Pairing a minibinder with the strands of a Bacillales glycosyltransferase

A site made of β-strands poses a double chemical problem: a partner has to satisfy backbone hydrogen bonds while fitting its side chains among both greasy and charged neighbours. Here that site, bordered by helices and loops, belonged to a glycosyltransferase family 2 protein from Bacillales, possibly a single domain of it. Every structure and binding outcome below was computed, and none was measured.

Target sequence: MKVSVITAVFNGEAYIQEAIDSILGQTYTDLEYIIVNDGSTDKTREILDRIQDPRVKVIHLPENQGAARCMNLAASHATGEWIAVQDADDISLPRRLELQVEHIRKNPKLVLVGSKIDCISGDEGGN

Starting minibinder, 84 residues: MILYLFGLEVDDDKKKLKLYIDDDDDKKKLSENFKFNILIPKNFDDDDEFDFSKIMRKIKELASKESKSTRILIQEMIDYYLNQ

In silico complex, binder last:
Amino acid sequence: MKVSVITAVFNGEAYIQEAIDSILGQTYTDLEYIIVNDGSTDKTREILDRIQDPRVKVIHLPENQGAARCMNLAASHATGEWIAVQDADDISLPRRLELQVEHIRKNPKLVLVGSKIDCISGDEGGN
Amino acid sequence: MILYLFGLEVDDDKKKLKLYIDDDDDKKKLSENFKFNILIPKNFDDDDEFDFSKIMRKIKELASKESKSTRILIQEMIDYYLNQ
């Protein structure tokens, strides 16, 4: 089952690399990753242009359109049955997609699968 | 860090959501700092193109008929994505 991961990013130079690494390092490998650069003015474009993974598609917008429109644009390029939302400033746990896909396979009536992650430890992003 | 896996189901008529939580031991913990990461079917609305805001509003409407705990979780998720 192919999963399409989407990220909208605006001025994400401080955090986008770790978010990308967390998706490309997932234990579930049957994925595509569509990233929309929402007209960033920092080093975000340079970071995105260095990605060497063939599963990644980057779309650069000339000016900011807002997160919702960027997510819809990314989804319009998606070929997977399920869209996984990845915040640009978040780090997904290594088994996130594996576990979420397992739930989808067990429960064919699902229309949403999610994780709520408690950030009490002060460890930002990813869990 | 504590992870809740959850899922939303619709009945055959798409009139009701049912909350599924995979790890019951952690559902009692309240957190002031949390994050969400979700998967949505690309064809959530069979005839419409993917529209994230529209999908969130439809999920909220379906959740309005559910338990208080389900409504709270869904509203937290929607606020996380649309108010940030």

In the starting model, the binder's first strand paired with the target between V111 and D118, while its third strand ran between that stretch and target I83 to V85. Two binder helices added contacts alongside. Each design mutated the incumbent, the best binder up to that point, and was compared with it.

Our model suggested that F6N+K35L+N37L+E76Y greatly hindered recognition of the target. On the binder's first strand, N6 kept its backbone bond but lost the ring's packing on target L112, G114 and S115. On the third, L35 gave up a salt bridge to target D90, and L37 could not make asparagine's side-chain bonds to target Q100 and S115. Helical Y76 lost the salt bridge to target K116. Any of these losses could have contributed.

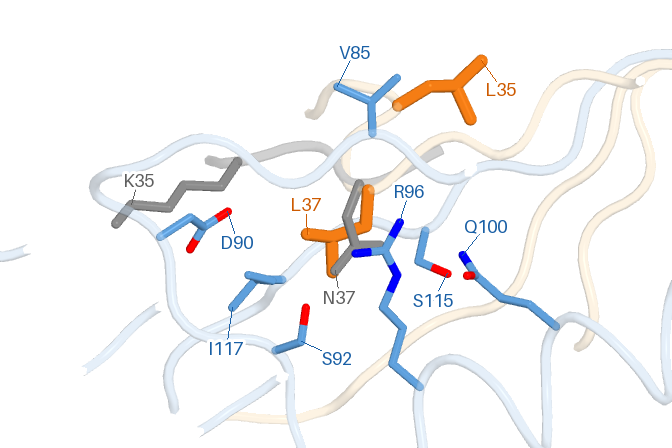
Binder N37L and K35L near target D90, R96, Q100 and S115, with old side chains gray, new ones orange and target residues blue. In every panel, a dashed line is a polar contact in that particular model; the text goes by what most predictions agree on, which may be fewer bonds.

According to the structural model, F6N+I38F sharply decreased binding. N6 again lacked the ring's packing. In the third strand, F38 still lay against target V85 and L112 but no longer against G114, and binder residues 2, 3 and 5 lost contacts. Both designs with F6N had fared badly, which cast suspicion on a small polar residue there without isolating it.

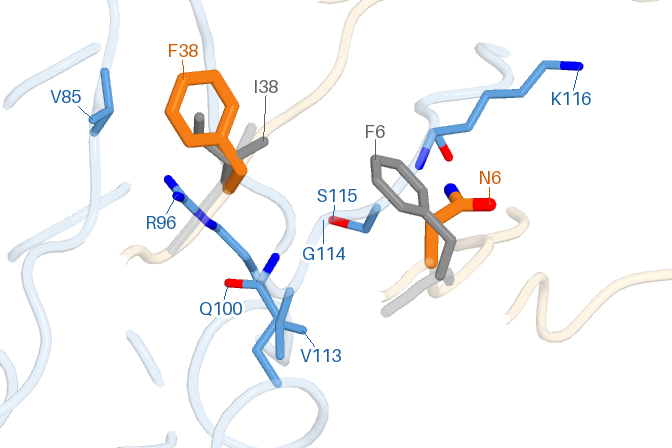
Binder I38F and F6N with target V85, V113, G114 and S115.

The flag on M1I+D12E+F34Y+Y80K was a predicted affinity loss. Branched I1 only grazed target I117, where methionine had packed, and loop residue E12 found no lasting partner. Y34 added contact with target D118. Helical K80 formed a salt bridge with target D87 in place of tyrosine's hydrogen bond and packing, but the new charge pair did not rescue the set.

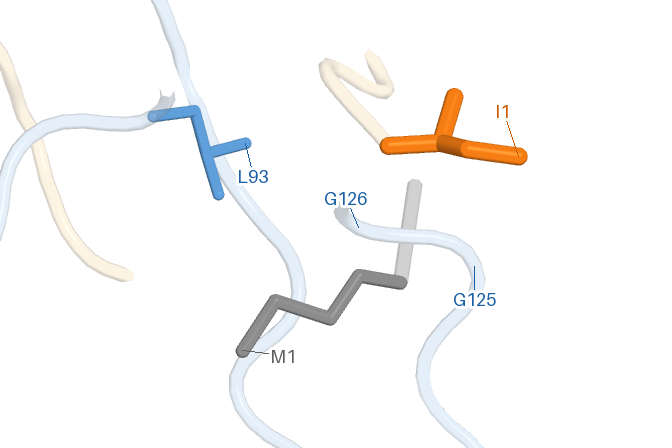
Binder M1I near target L93, with the old binder laid onto the new pose.

Our model suggested that L17I+F52V hindered recognition. Binder L17, in the second strand, had scarcely reached the target. Helical F52, however, had packed on target M71 and bonded through its backbone to N72, and valine did neither. The shorter side chain probably could not span the gap to that target helix.

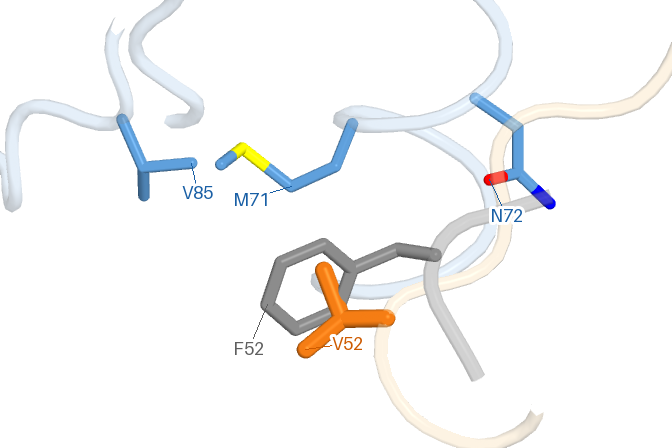
Binder F52V with target M71, N72 and V85.

According to the structural model, I2K+L3M+D22E+P41K increased binding, and all four mutations entered the new incumbent. K2 and M3 preserved the earlier first-strand contacts, while the longer loop residue E22 reached target H103 with a hydrogen bond. K41 gained a backbone bond to target V111 and a salt bridge to E81. Proline has no amide hydrogen to donate, so replacing it plausibly extended the strand pairing, although the credit belonged to the set.

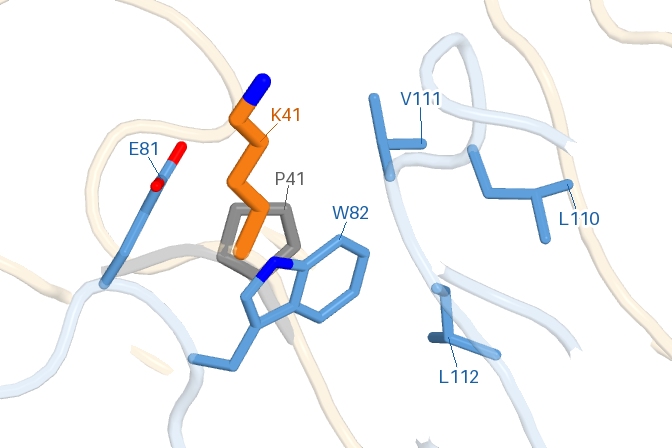
Binder P41K with target E81, W82 and V111.

M1Q+N37Q was flagged as making little difference to predicted affinity, and the incumbent stayed. Q1 added packing on target L93. Q37 kept the hydrogen bond to target D90 and gained contact with I117. Losses in the binder's loop, including the bond from S31 to target D118, may have offset these additions.

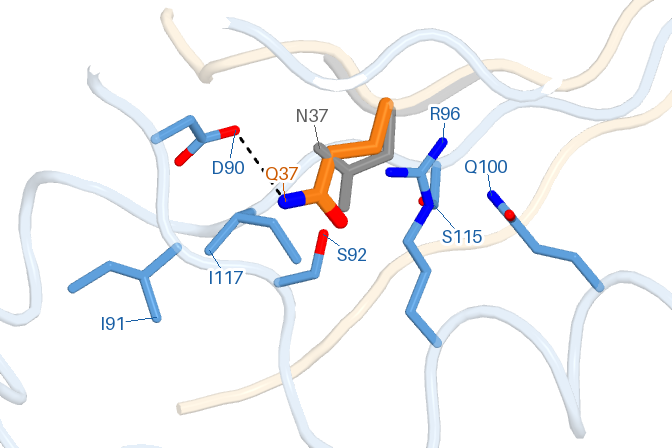
Binder N37Q with target D90, R96, S115 and I117.

Our model suggested that Y4V+L8V+N33Y+Y81G strongly hindered recognition. Both valines kept their first-strand backbone bonds, and V8 still packed on target L112. Loop residue Y33 lost a backbone bond to target C119, and G81 had no side chain to cover target V85. Glycine may also have loosened the binder's helix.

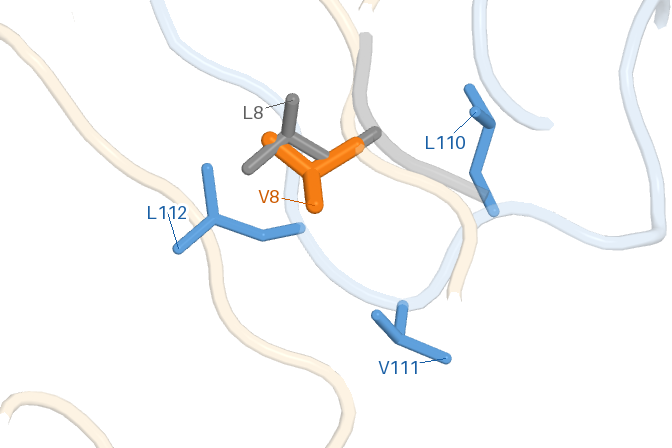
Binder L8V with target L110, V111 and L112.

According to the structural model, L8M+F34W+F36L+E76L greatly decreased binding. M8 and W34 kept their predecessors' contacts, with M8 also reaching target V111. The clearest changes surrounded target K116: binder L36 lost the packing that phenylalanine had supplied, and L76 could not form the salt bridge. That lysine seemed to favor both a surface for its aliphatic stem and a countercharge for its tip.

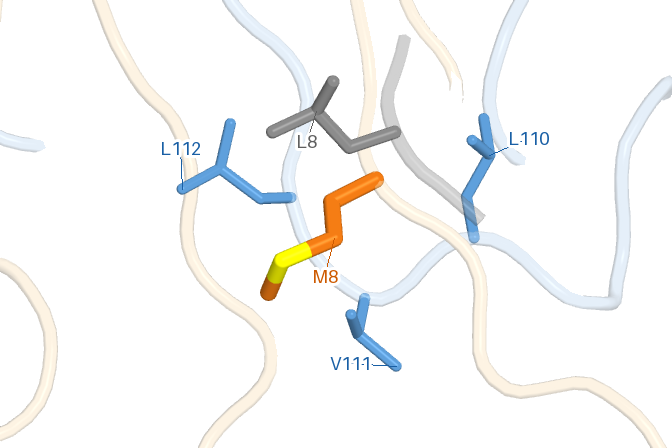
Binder L8M with target L110, V111 and L112.

The flag on Y4P+N37Q+F52L+I59L was no appreciable change in predicted affinity, so none was kept. P4 lost the backbone pairing with target K116 but bonded to S115, and Q37 again reached target I117. L52 lost the packing on target M71 yet, unlike the earlier valine, retained the bond to N72. Helical L59 remained marginal. The contacts did not fully explain why these losses were tolerated.

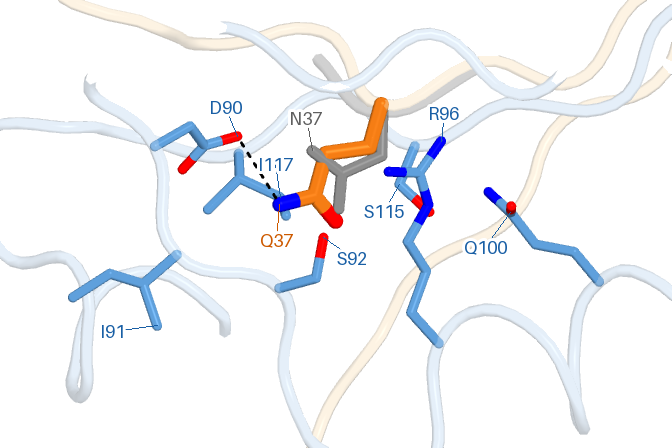
Binder N37Q with target D90, Q100, S115 and I117.

Our model suggested that M1Q+Y20I+F34P+N37Q enhanced recognition, and this became the incumbent. Q1 packed on target L93, I117 and C119. Q37 bonded to target D90 and now also to the backbone of I91. I20 and P34 made lighter contact than the rings they replaced, while binder Y4 gained a hydrogen bond to target D118. The glutamines had been neutral as a pair, so the gain apparently needed Y20I, F34P or both, perhaps to let neighbouring residues settle.

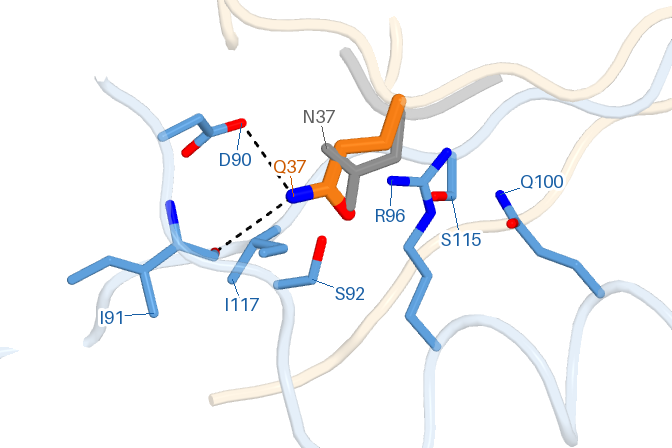
Binder N37Q with target D90, I91, R96 and S115.

According to the structural model, Q1F+F6Y+E22R+F50Y decreased binding. F1 kept the terminal packing and added a backbone bond to target D123, and both tyrosines preserved the contacts of the phenylalanines. R22 lost glutamate's hydrogen bond and packing with target H103, and binder Y4 lost its bond to target D118. The charge reversal was a plausible cause, though not an isolated one.

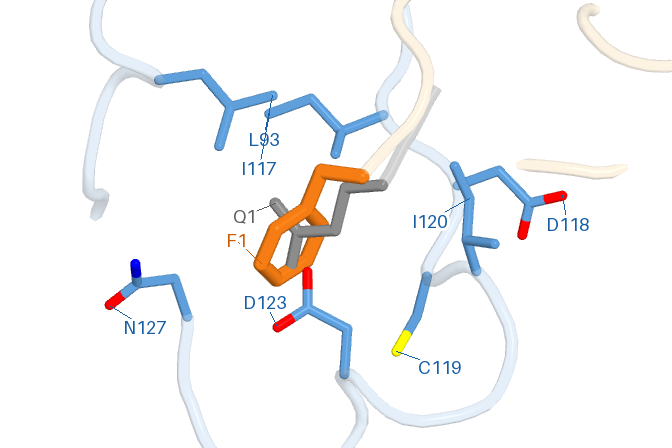
Binder Q1F with target L93, I117, C119 and D123.

S31I+S53K was flagged as neutral for predicted affinity, and the incumbent stood. In the binder's loop, I31 only brushed target K116, as serine had. Helical K53 packed on target A68, but binder E22 lost its packing on target H103, so little changed overall.

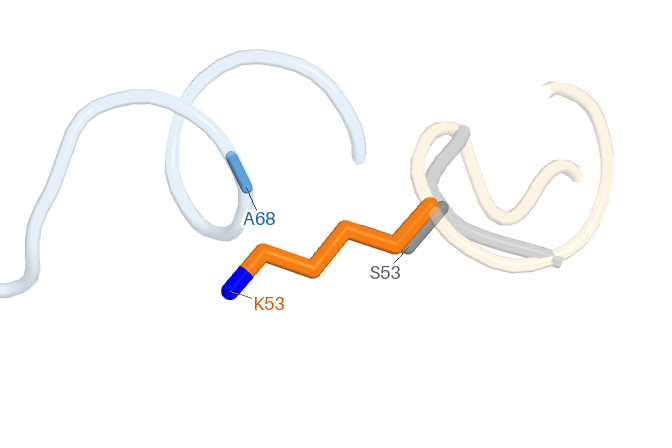
Binder S53K with target A68.

Our model suggested that Y4N+F6R+I20L+D51N hindered recognition. N4 and R6 lost their backbone bonds to target K116 and G114, along with the rings' packing. L20, on the binder's second strand, instead paired with target G114 and S115, while N51 stayed peripheral. The binder seemed to have rearranged, with its second strand an inadequate substitute for the first.

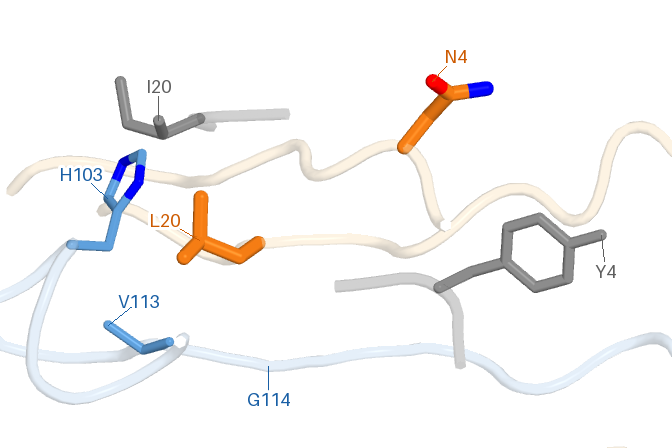
Binder I20L and Y4N with target H103, V113 and G114, the old binder laid onto the new pose.

According to the structural model, Y4F+E22R+I40V+D51P decreased binding. Lacking the hydroxyl, F4 could not hydrogen bond to target D118, and R22 again fell away from target H103. V40 kept its backbone bond to target I83 but no longer packed on L112, consistent with being a carbon shorter. P51 remained at the fringe, and the salt bridge from binder E76 to target K116 disappeared.

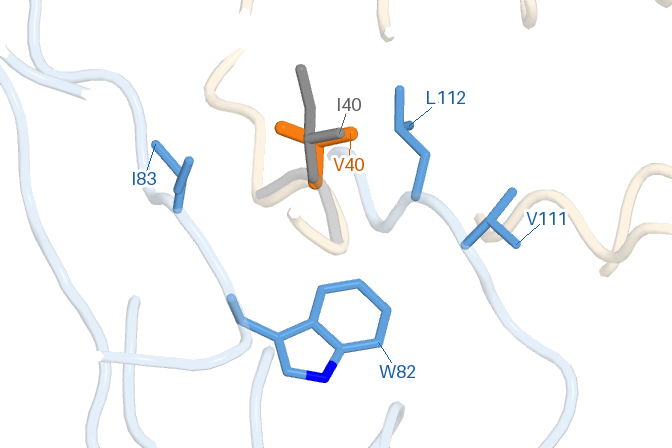
Binder I40V with target I83, V111 and L112.

The flag on Q1M+L8F+Q37N+K41P was a large predicted affinity loss. M1 and F8 reproduced the incumbent's contacts. The shorter N37 no longer reached the backbone of target I91, and P41 surrendered both the backbone bond to target V111 and the salt bridge to E81. These reversions supported the earlier reading of positions 37 and 41 without separating their effects.

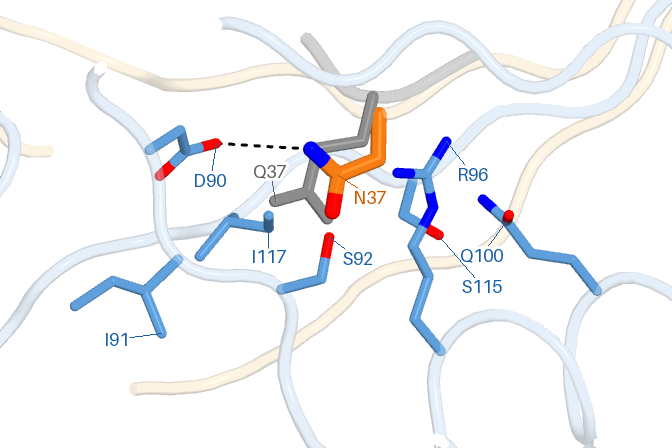
Binder Q37N with target D90, I91, R96 and S115.

Our model suggested that K28I+S31I enhanced recognition, and both joined the incumbent. Binder K28, in the first helix, had made no lasting contact, whereas I28 packed on target K116 and bonded to it through the backbone. I31 now packed on target K116 and D118. Since S31I had been neutral alongside S53K, K28I probably mattered, alone or with its partner. Removing a positive charge near the target lysine may have let this segment approach.

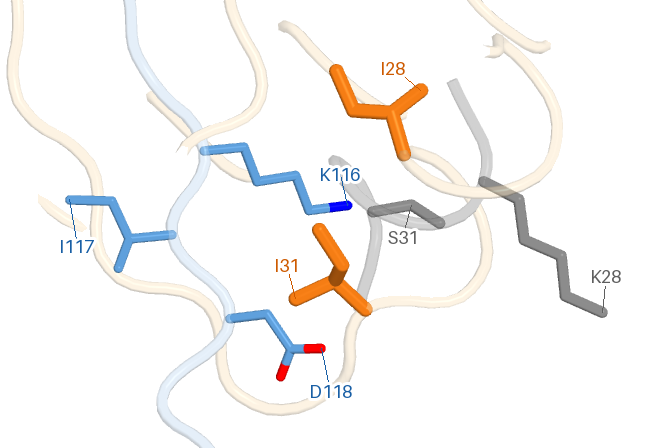
Binder S31I and K28I with target K116, I117 and D118, the old binder laid onto the new pose.

According to the structural model, L8I+F52L left binding essentially unaffected, and neither was kept. I8 preserved the backbone pairing and the packing on target L112. L52 lost its hold on target M71 and only skimmed N72, while binder L73 gained packing on target K116. Leucine at 52 had now appeared in two neutral designs, suggesting that the ring was dispensable.

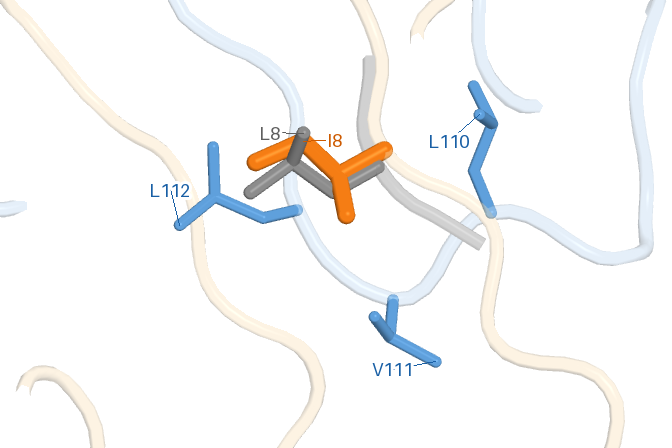
Binder L8I with target L110, V111 and L112.

The best design overall was therefore the one completed by K28I+S31I, which also carried M1Q+I2K+L3M+Y20I+D22E+F34P+N37Q+P41K. Its predicted binding was far better than the starting design's, and its interface was modelled with confidence.

Final sequence: QKMYLFGLEVDDDKKKLKLIIEDDDDKIKLIENPKFQILIKKNFDDDDEFDFSKIMRKIKELASKESKSTRILIQEMIDYYLNQ

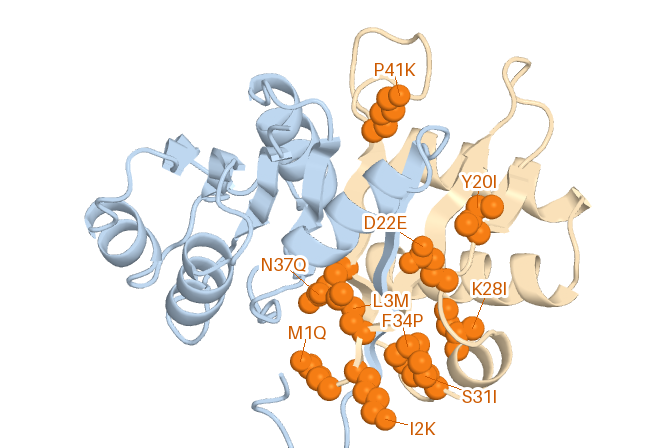
The whole final complex, with the target pale blue, the binder pale orange and side chains that differ from the start as orange spheres.

For this target, the predictions favored backbone pairing from the binder's first and third strands, backed by nonpolar side chains: F6 over target G114 and S115, leucine or isoleucine at 8, and I38 and I40 against target L112. They favored glutamine at binder position 37, long enough to reach target D90 and I91, and lysine over proline at 41, whose backbone bond to target V111 persisted in the final model although its salt bridge did not. Around target K116, they favored nonpolar contact from binder I28, I31 and F36 with a countercharge from E76. At the margins, they favored binder E22 by target H103, Y81 over target V85, and phenylalanine or leucine at 52.

The predictions argued against asparagine or arginine at binder position 6, arginine at 22, valine at 52, glycine at 81 and removal of the acid at 76. Because every design combined mutations, these preferences remained inferences from groups of changes.